Designing a minibinder against a Solirubrobacter NIPSNAP family protein

The target is a NIPSNAP family protein from Solirubrobacter.

Target sequence: MLYLYANVKIEYGRLPAFNEAMVTVKRVMEANGWRLVGGWMTLVGDLHEVHDVWEVEDANAVPTAFAAAYQDPDFVQAAEALSKIIDREVLSLVTKTPYSP

Starting binder sequence: MARLVFRFEDLSLGDVPEAAIFVLRFVADHGLSVQVVIDKNKDGTFTVDFDIVAEDESQAPYLDELERVLRELRREFERRRQ

Backbone model:
Amino acid sequence: MLYLYANVKIEYGRLPAFNEAMVTVKRVMEANGWRLVGGWMTLVGDLHEVHDVWEVEDANAVPTAFAAAYQDPDFVQAAEALSKIIDREVLSLVTKTPYSP
Amino acid sequence: MARLVFRFEDLSLGDVPEAAIFVLRFVADHGLSVQVVIDKNKDGTFTVDFDIVAEDESQAPYLDELERVLRELRREFERRRQ
Repeated sequence: MLYLYANVKIEYGRLPAFNEAMVTVKRVMEANGWRLVGGWMTLVGDLHEVHDVWEVEDANAVPTAFAAAYQDPDFVQAAEALSKIIDREVLSLVTKTPYSP
Repeated sequence: MARLVFRFEDLSLGDVPEAAIFVLRFVADHGLSVQVVIDKNKDGTFTVDFDIVAEDESQAPYLDELERVLRELRREFERRRQ
């Protein structure tokens, strides 16, 4: 098991629109083999920052699911909306530490 | 350890997933590590940075091959903007 970590910086005031678009993203990515482990939004710190962690079977599951997702018109529409909302996105592929549950 | 840092400047929205999927598949196929940073520019285009690491030195030629292909892809994206 590997994990895709997404650190997303969202344009000020656009969090409701981000959350709305992410409903579609979650549905489509989970239909293509990813599993959302959790999503966290900054309460104190760098505001308008979201941290999502996805479980993936292996490294190839990442590009495979993206390729499938971009064939889904609902996903393409959500991605278009996100392109106007997200200022910066950092994607990292990571493994659990030994002390992680 | 061998490392490739590669940047695409001023990509259209449609070009971003093409670049990302290509790099992520190459990295997955060769057991490399990657971080991807996508920044939205003020004009609505995107800057995409790839930081790719080969932990095993025997994989360094794959990074050279990847860099060559990415330079070609960048030229193609630039051509599309004309």

All structures and binding outcomes here are predictions drawn from modeled interfaces, not measurements.

The first candidate, L24->F/K40->R in the binder, is predicted to be beneficial. In helix 1, F24 keeps leucine's contacts with target P63 and F66 and extends to V62 and L91. In strand 2, R40 forms salt bridges with target E11 and D87 that lysine did not. Either change could explain the gain. This candidate becomes the parent, the best design so far, on which further changes are made.

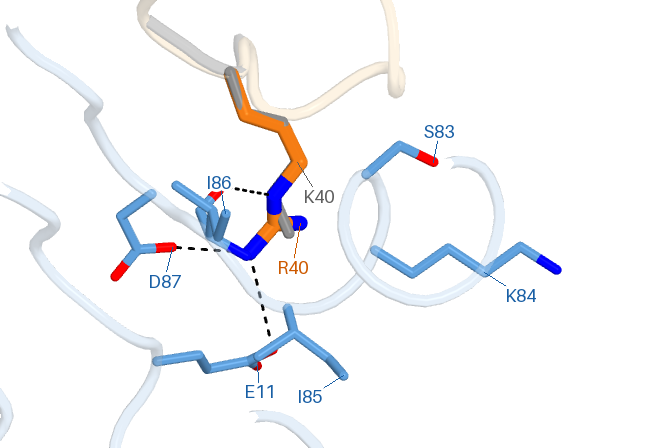
K40->R beside target E11, I86 and D87, with the old side chain gray, the new one orange and target residues blue. The close-ups each come from a single predicted structure, whose polar contacts are dashed; a bond that most other predictions lack is treated as absent in the text.

Q35->W/R40->H is predicted to be strongly deleterious. In strand 2, W35 rests against target V90 as glutamine did. The shorter, mostly uncharged H40 hydrogen-bonds to the target backbone but gives up the salt bridges to E11 and D87, a likely cost.

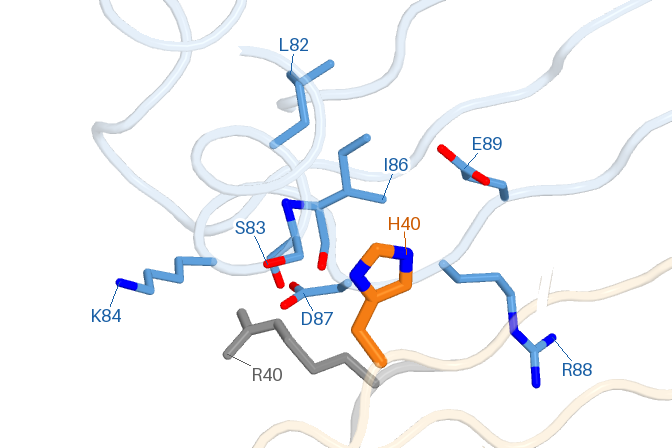
R40->H near target S83, I86 and D87.

For A28->I/D29->F/I38->V, the prediction is strongly deleterious. In helix 1, the bulkier I28 trades target N60 for P63, F29 finds no lasting partner, and nearby R25 loses its hydrogen bond to target T64. V38 preserves strand 2's backbone bond to target E89. The helix may have little room for larger residues here.

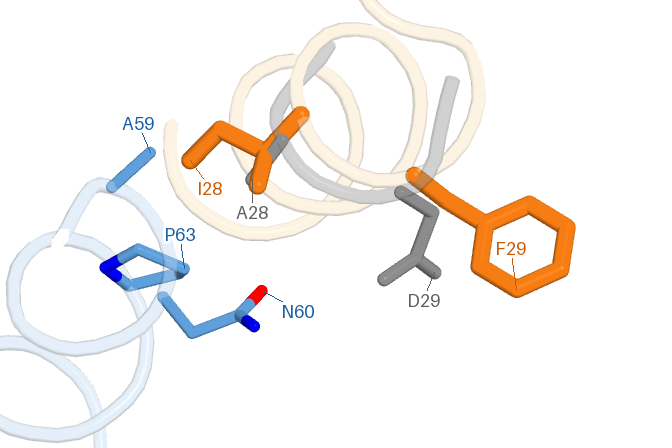
A28->I/D29->F with target A59, N60 and P63.

D29->N/V37->T is predicted to be beneficial and becomes the parent. N29, like aspartate, only grazes target N60, and T37 lies against target R88 and V90 as valine did. Binder R25 loses its bond to target T64, so the contacts do not explain the gain.

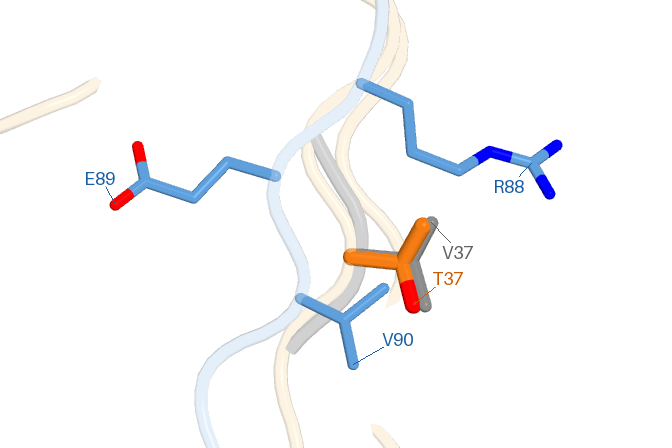
V37->T with target R88, E89 and V90.

A strongly deleterious effect is predicted for I21->A/I38->Q. Isoleucine 21 in helix 1 covers target F66 and A67, whereas alanine meets only P63. Q38 keeps the backbone bond to target E89, but binder F24 and V36 no longer nestle against target L91. Together these suggest a loosened hydrophobic patch.

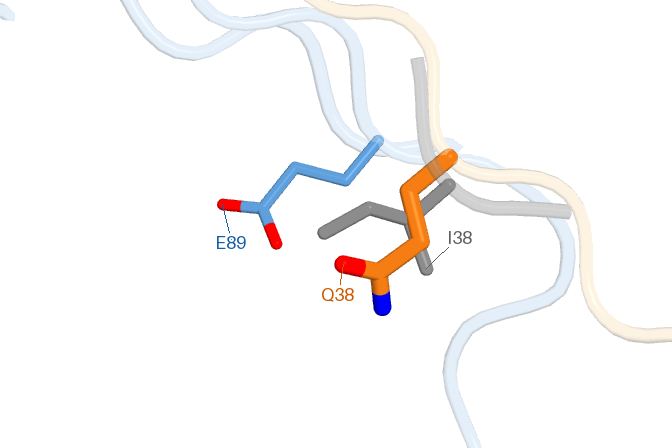
I38->Q beside target E89.

R25->F/V34->A/D39->F is predicted to be strongly deleterious, and the binder cannot be placed reliably. In the parent, R25 leans on target P63, V34 skims the target strand around S92, and D39 forms a salt bridge with target R88. Phenylalanine cannot supply that charge, though the three effects cannot be separated.

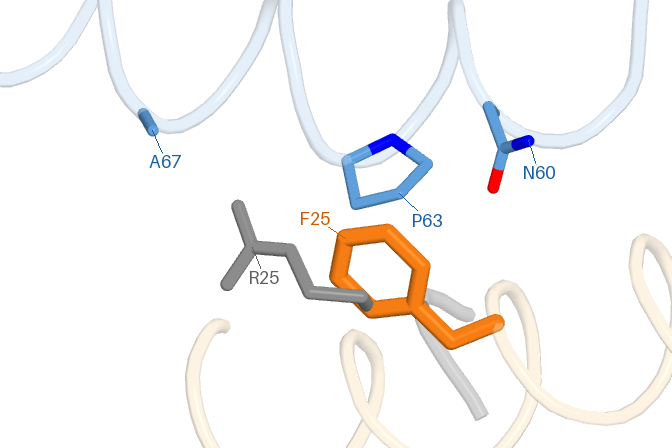
R25->F near target N60, P63 and A67.

The prediction for L13->D/V36->I is neutral, so the parent stays. In helix 1, D13 largely gives up leucine's contact with target E80 and S83. I36 loses side-chain contact with target L91 but keeps the backbone bond to it. Neither side-chain contact appears essential.

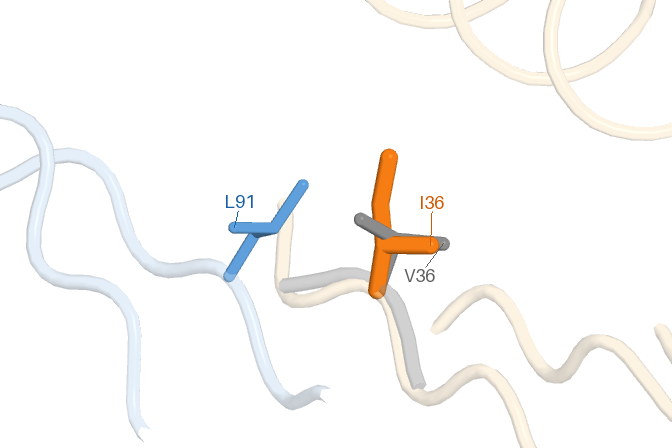
V36->I beside target L91.

Q35->E/D39->N/R40->L is predicted to be strongly deleterious and yields no trustworthy bound arrangement. The parent's Q35 hydrogen-bonds to target S92, while D39 and R40 pair with opposite charges on the target. Neutralizing both probably strips strand 2 of its electrostatic anchors.

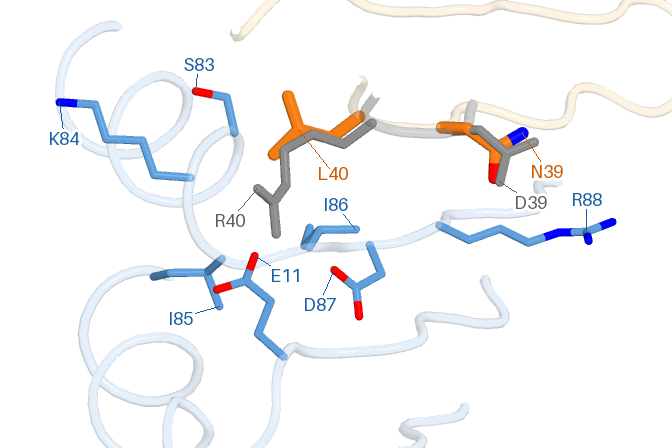
R40->L/D39->N near target E11, D87 and R88.

A28->S/D39->L is also predicted to be strongly deleterious. S28 adds hydrogen bonds to target N60. L39 still touches target R88 but cannot form a salt bridge, and binder T37 loses contact with that arginine. The new hydrogen bonds may be poor compensation for the lost ion pair.

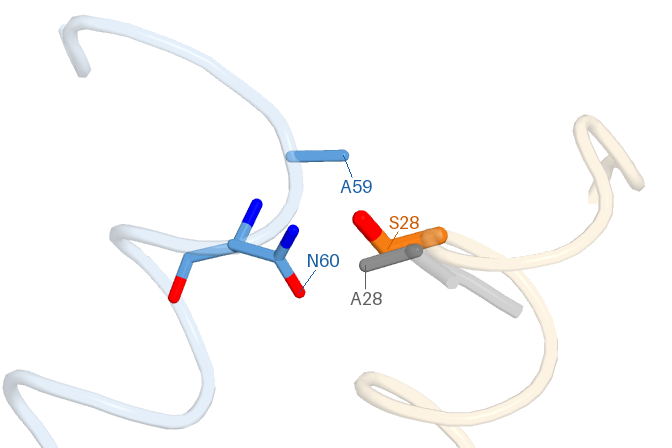
A28->S with target A59 and N60.

With L13->F/R25->I/I38->V, the predicted effect is strongly deleterious. F13 adds target A79 to leucine's contacts, I25 still meets target P63, and V38 keeps the backbone bond to target E89. Binder V36 slips off target L91, but the contacts offer little explanation for so large a decline.

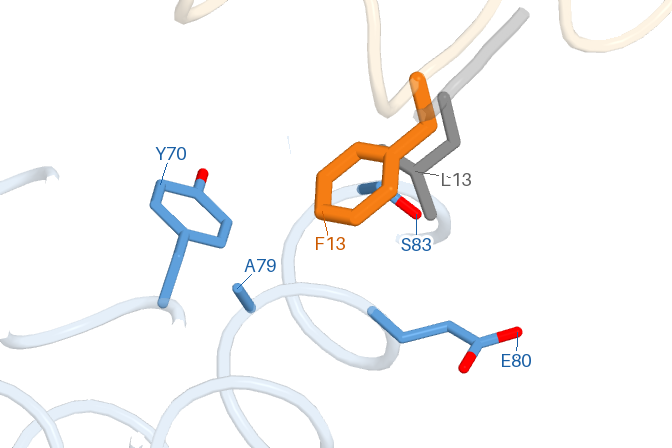
L13->F with target A79, E80 and S83.

F24->L/Q35->L/R40->E is predicted to be strongly deleterious, leaving the binder's position uncertain. The changes remove the ring that reaches target V62 and L91 and the amide that bonds to target S92. They also put a negative charge where arginine faced target E11 and D87, which should be repulsive.

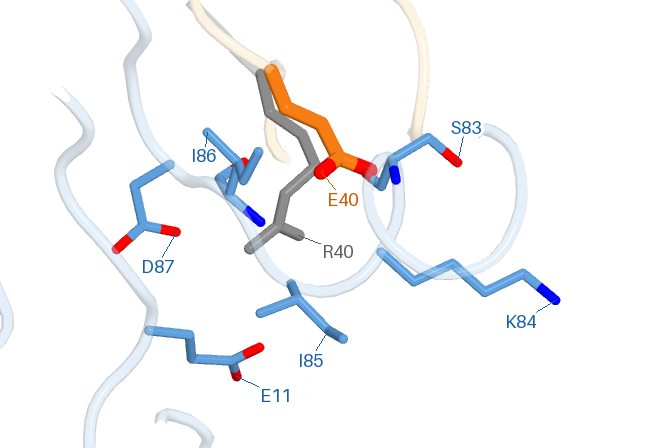
R40->E, laid onto the parent's pose, near target E11 and D87.

F24->L/R40->A likewise has a strongly deleterious prediction. L24 contacts target P63 and F66 but falls short of V62 and L91. A40 keeps the backbone bond to target D87 without the salt bridges. Backbone pairing seems unable to make up for these side chains.

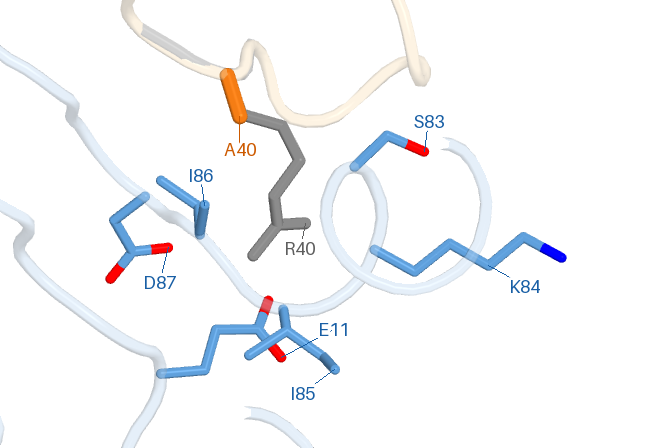
R40->A near target E11, I86 and D87.

D10->N/I52->V/V53->T is predicted to be beneficial and is carried forward. Position 10 in strand 1 and positions 52 and 53 in strand 3 have no lasting target contact before or after. Binder R40 gains contact with target K84, but it also does so in rejected candidates, so the cause remains unclear.

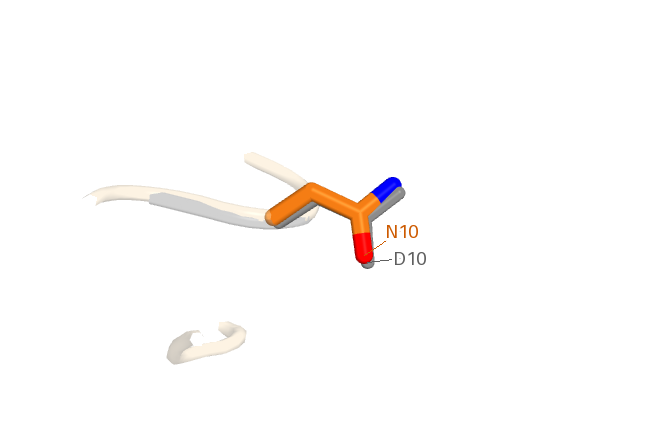
D10->N, with no target residue close enough to draw.

The prediction for P17->I/I38->D/R40->F is strongly deleterious. In helix 1, I17 meets target Y70 as proline did. D38 keeps its backbone bond but brings a negative charge close to target E89. F40 spreads over target S83 and I86 through R88, yet forms no salt bridge. Poorer charge matching is a plausible cause.

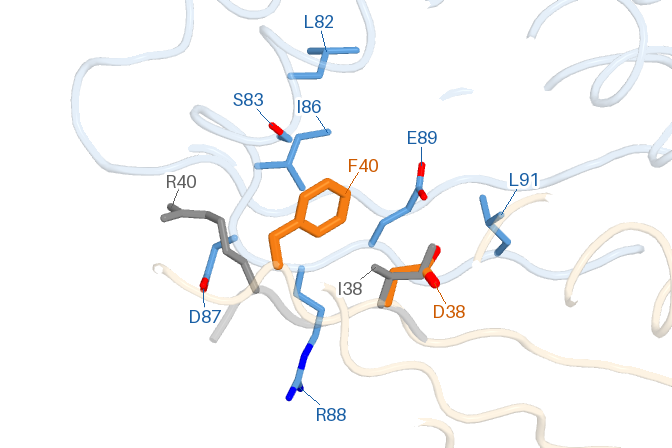
R40->F/I38->D with target S83, D87, R88 and E89.

L13->A/Q59->R/E72->A is predicted to be beneficial and becomes the parent. A13 withdraws from target E80 and only brushes S83, again suggesting that leucine is dispensable here. Binder positions 59 and 72, in helix 2, make no sustained target contact. The binder becomes more positive, but no new contact accounts for the gain.

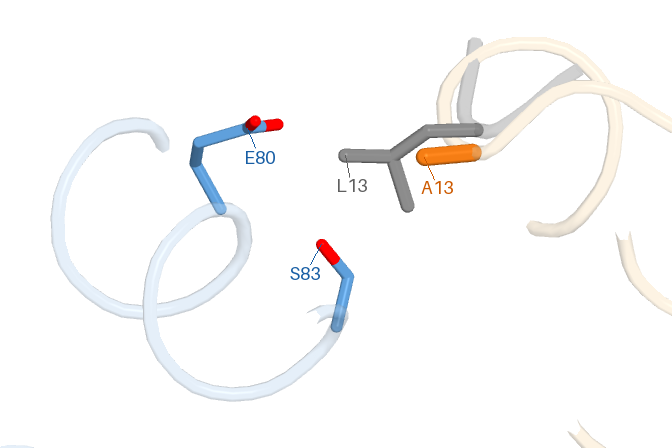
L13->A near target E80 and S83.

S12->T/D56->E/R68->A is predicted to be neutral and is not kept. The two conservative loop changes and the shortened side chain in helix 2 all lack lasting target contacts, as the original residues did.

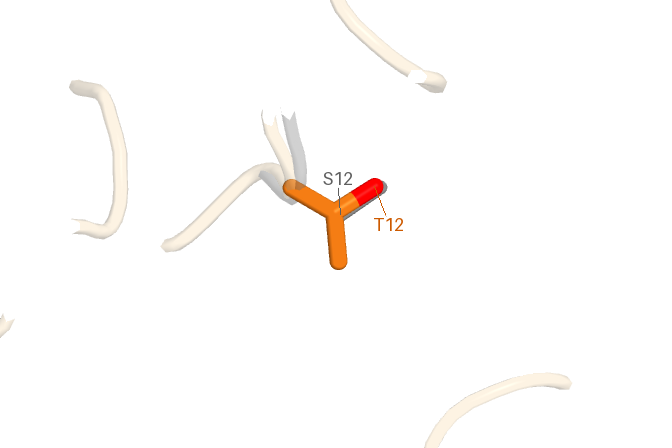
S12->T, with no target residue within drawing range.

A neutral outcome is also predicted for M1->G/R68->A, leaving the parent in place. Neither the binder's N terminus nor position 68 engages the target, before or after.

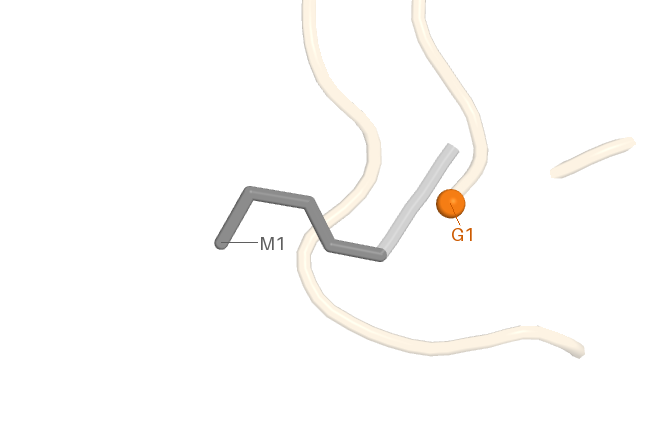
M1->G, with no target residue near enough to show.

P17->V/I21->W/A28->V is predicted to be strongly deleterious, and no dependable complex emerges. In the parent, these helix 1 residues fit against target Y70, F66 with A67, and A59 with N60, respectively. Larger side chains, especially tryptophan, may crowd this face.

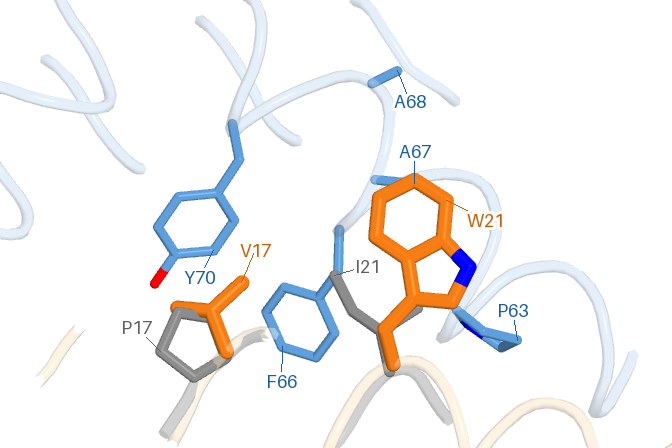
I21->W/P17->V, laid onto the parent's pose, near target F66, A67 and Y70.

For N29->Y/T37->Y/R40->A, the prediction is strongly deleterious, with no reliable placement of the binder. Bulky tyrosines replace small residues beside target N60 and against target R88 and V90, while alanine cannot bridge to target E11 and D87. Crowding and lost charge may both contribute.

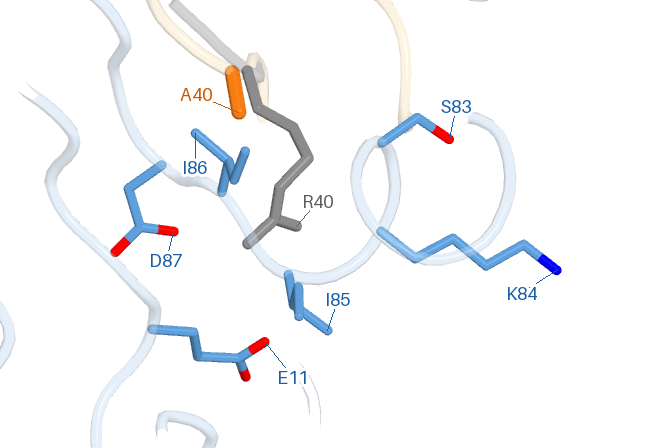
R40->A, laid onto the parent's pose, near target E11, I86 and D87.

The best design overall carries D10->N/L13->A/L24->F/D29->N/V37->T/K40->R/I52->V/V53->T/Q59->R/E72->A. It is predicted to bind far better than the starting design, and its interface is modeled with confidence.

Final binder sequence: MARLVFRFENLSAGDVPEAAIFVFRFVANHGLSVQVTIDRNKDGTFTVDFDVTAEDESRAPYLDELERVLRALRREFERRRQ

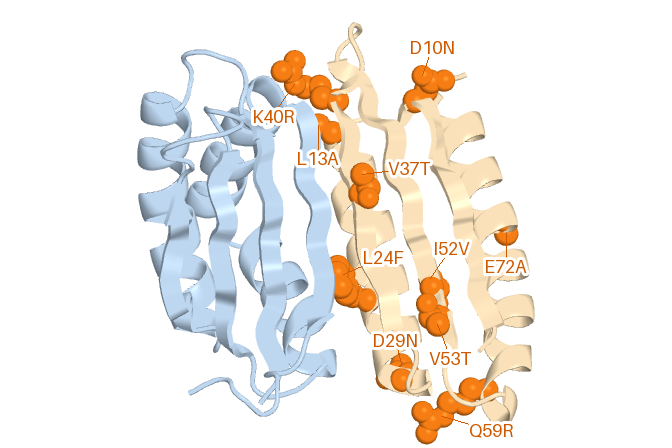
The final complex, with the target pale blue, the binder pale orange and side chains that differ from the start as orange spheres.

Against this target, the predictions favor a binder that pairs one strand with the target's strand and lays a helix alongside. Binder positions 36, 38 and 40 make backbone hydrogen bonds to target L91, E89 and D87. Their neighbors and side chains suit the local chemistry: arginine at 40 for target E11 and D87, aspartate at 39 for R88, glutamine at 35 for V90 and S92, and a compact threonine at 37 for R88 and V90. Isoleucine is the best-supported choice at 38, and binder F46 adds contact with target S83.

On the helix, the predictions favor closely fitted, mostly nonpolar residues: proline at 17 against target Y70, isoleucine at 21 against F66 and A67, phenylalanine at 24 against V62, P63 and L91, and alanine at 28 against A59 and N60. Binder R25 rests on target P63 and, in the final model, hydrogen-bonds to T64. Position 13 does not need a large side chain.

The predictions disfavor replacing R40 or D39, placing an acid near target E89, shrinking positions 21 or 24, and adding bulk at 21, 28 or 37. Because every candidate combines changes, these preferences are inferences from patterns and do not isolate the effect of any one residue.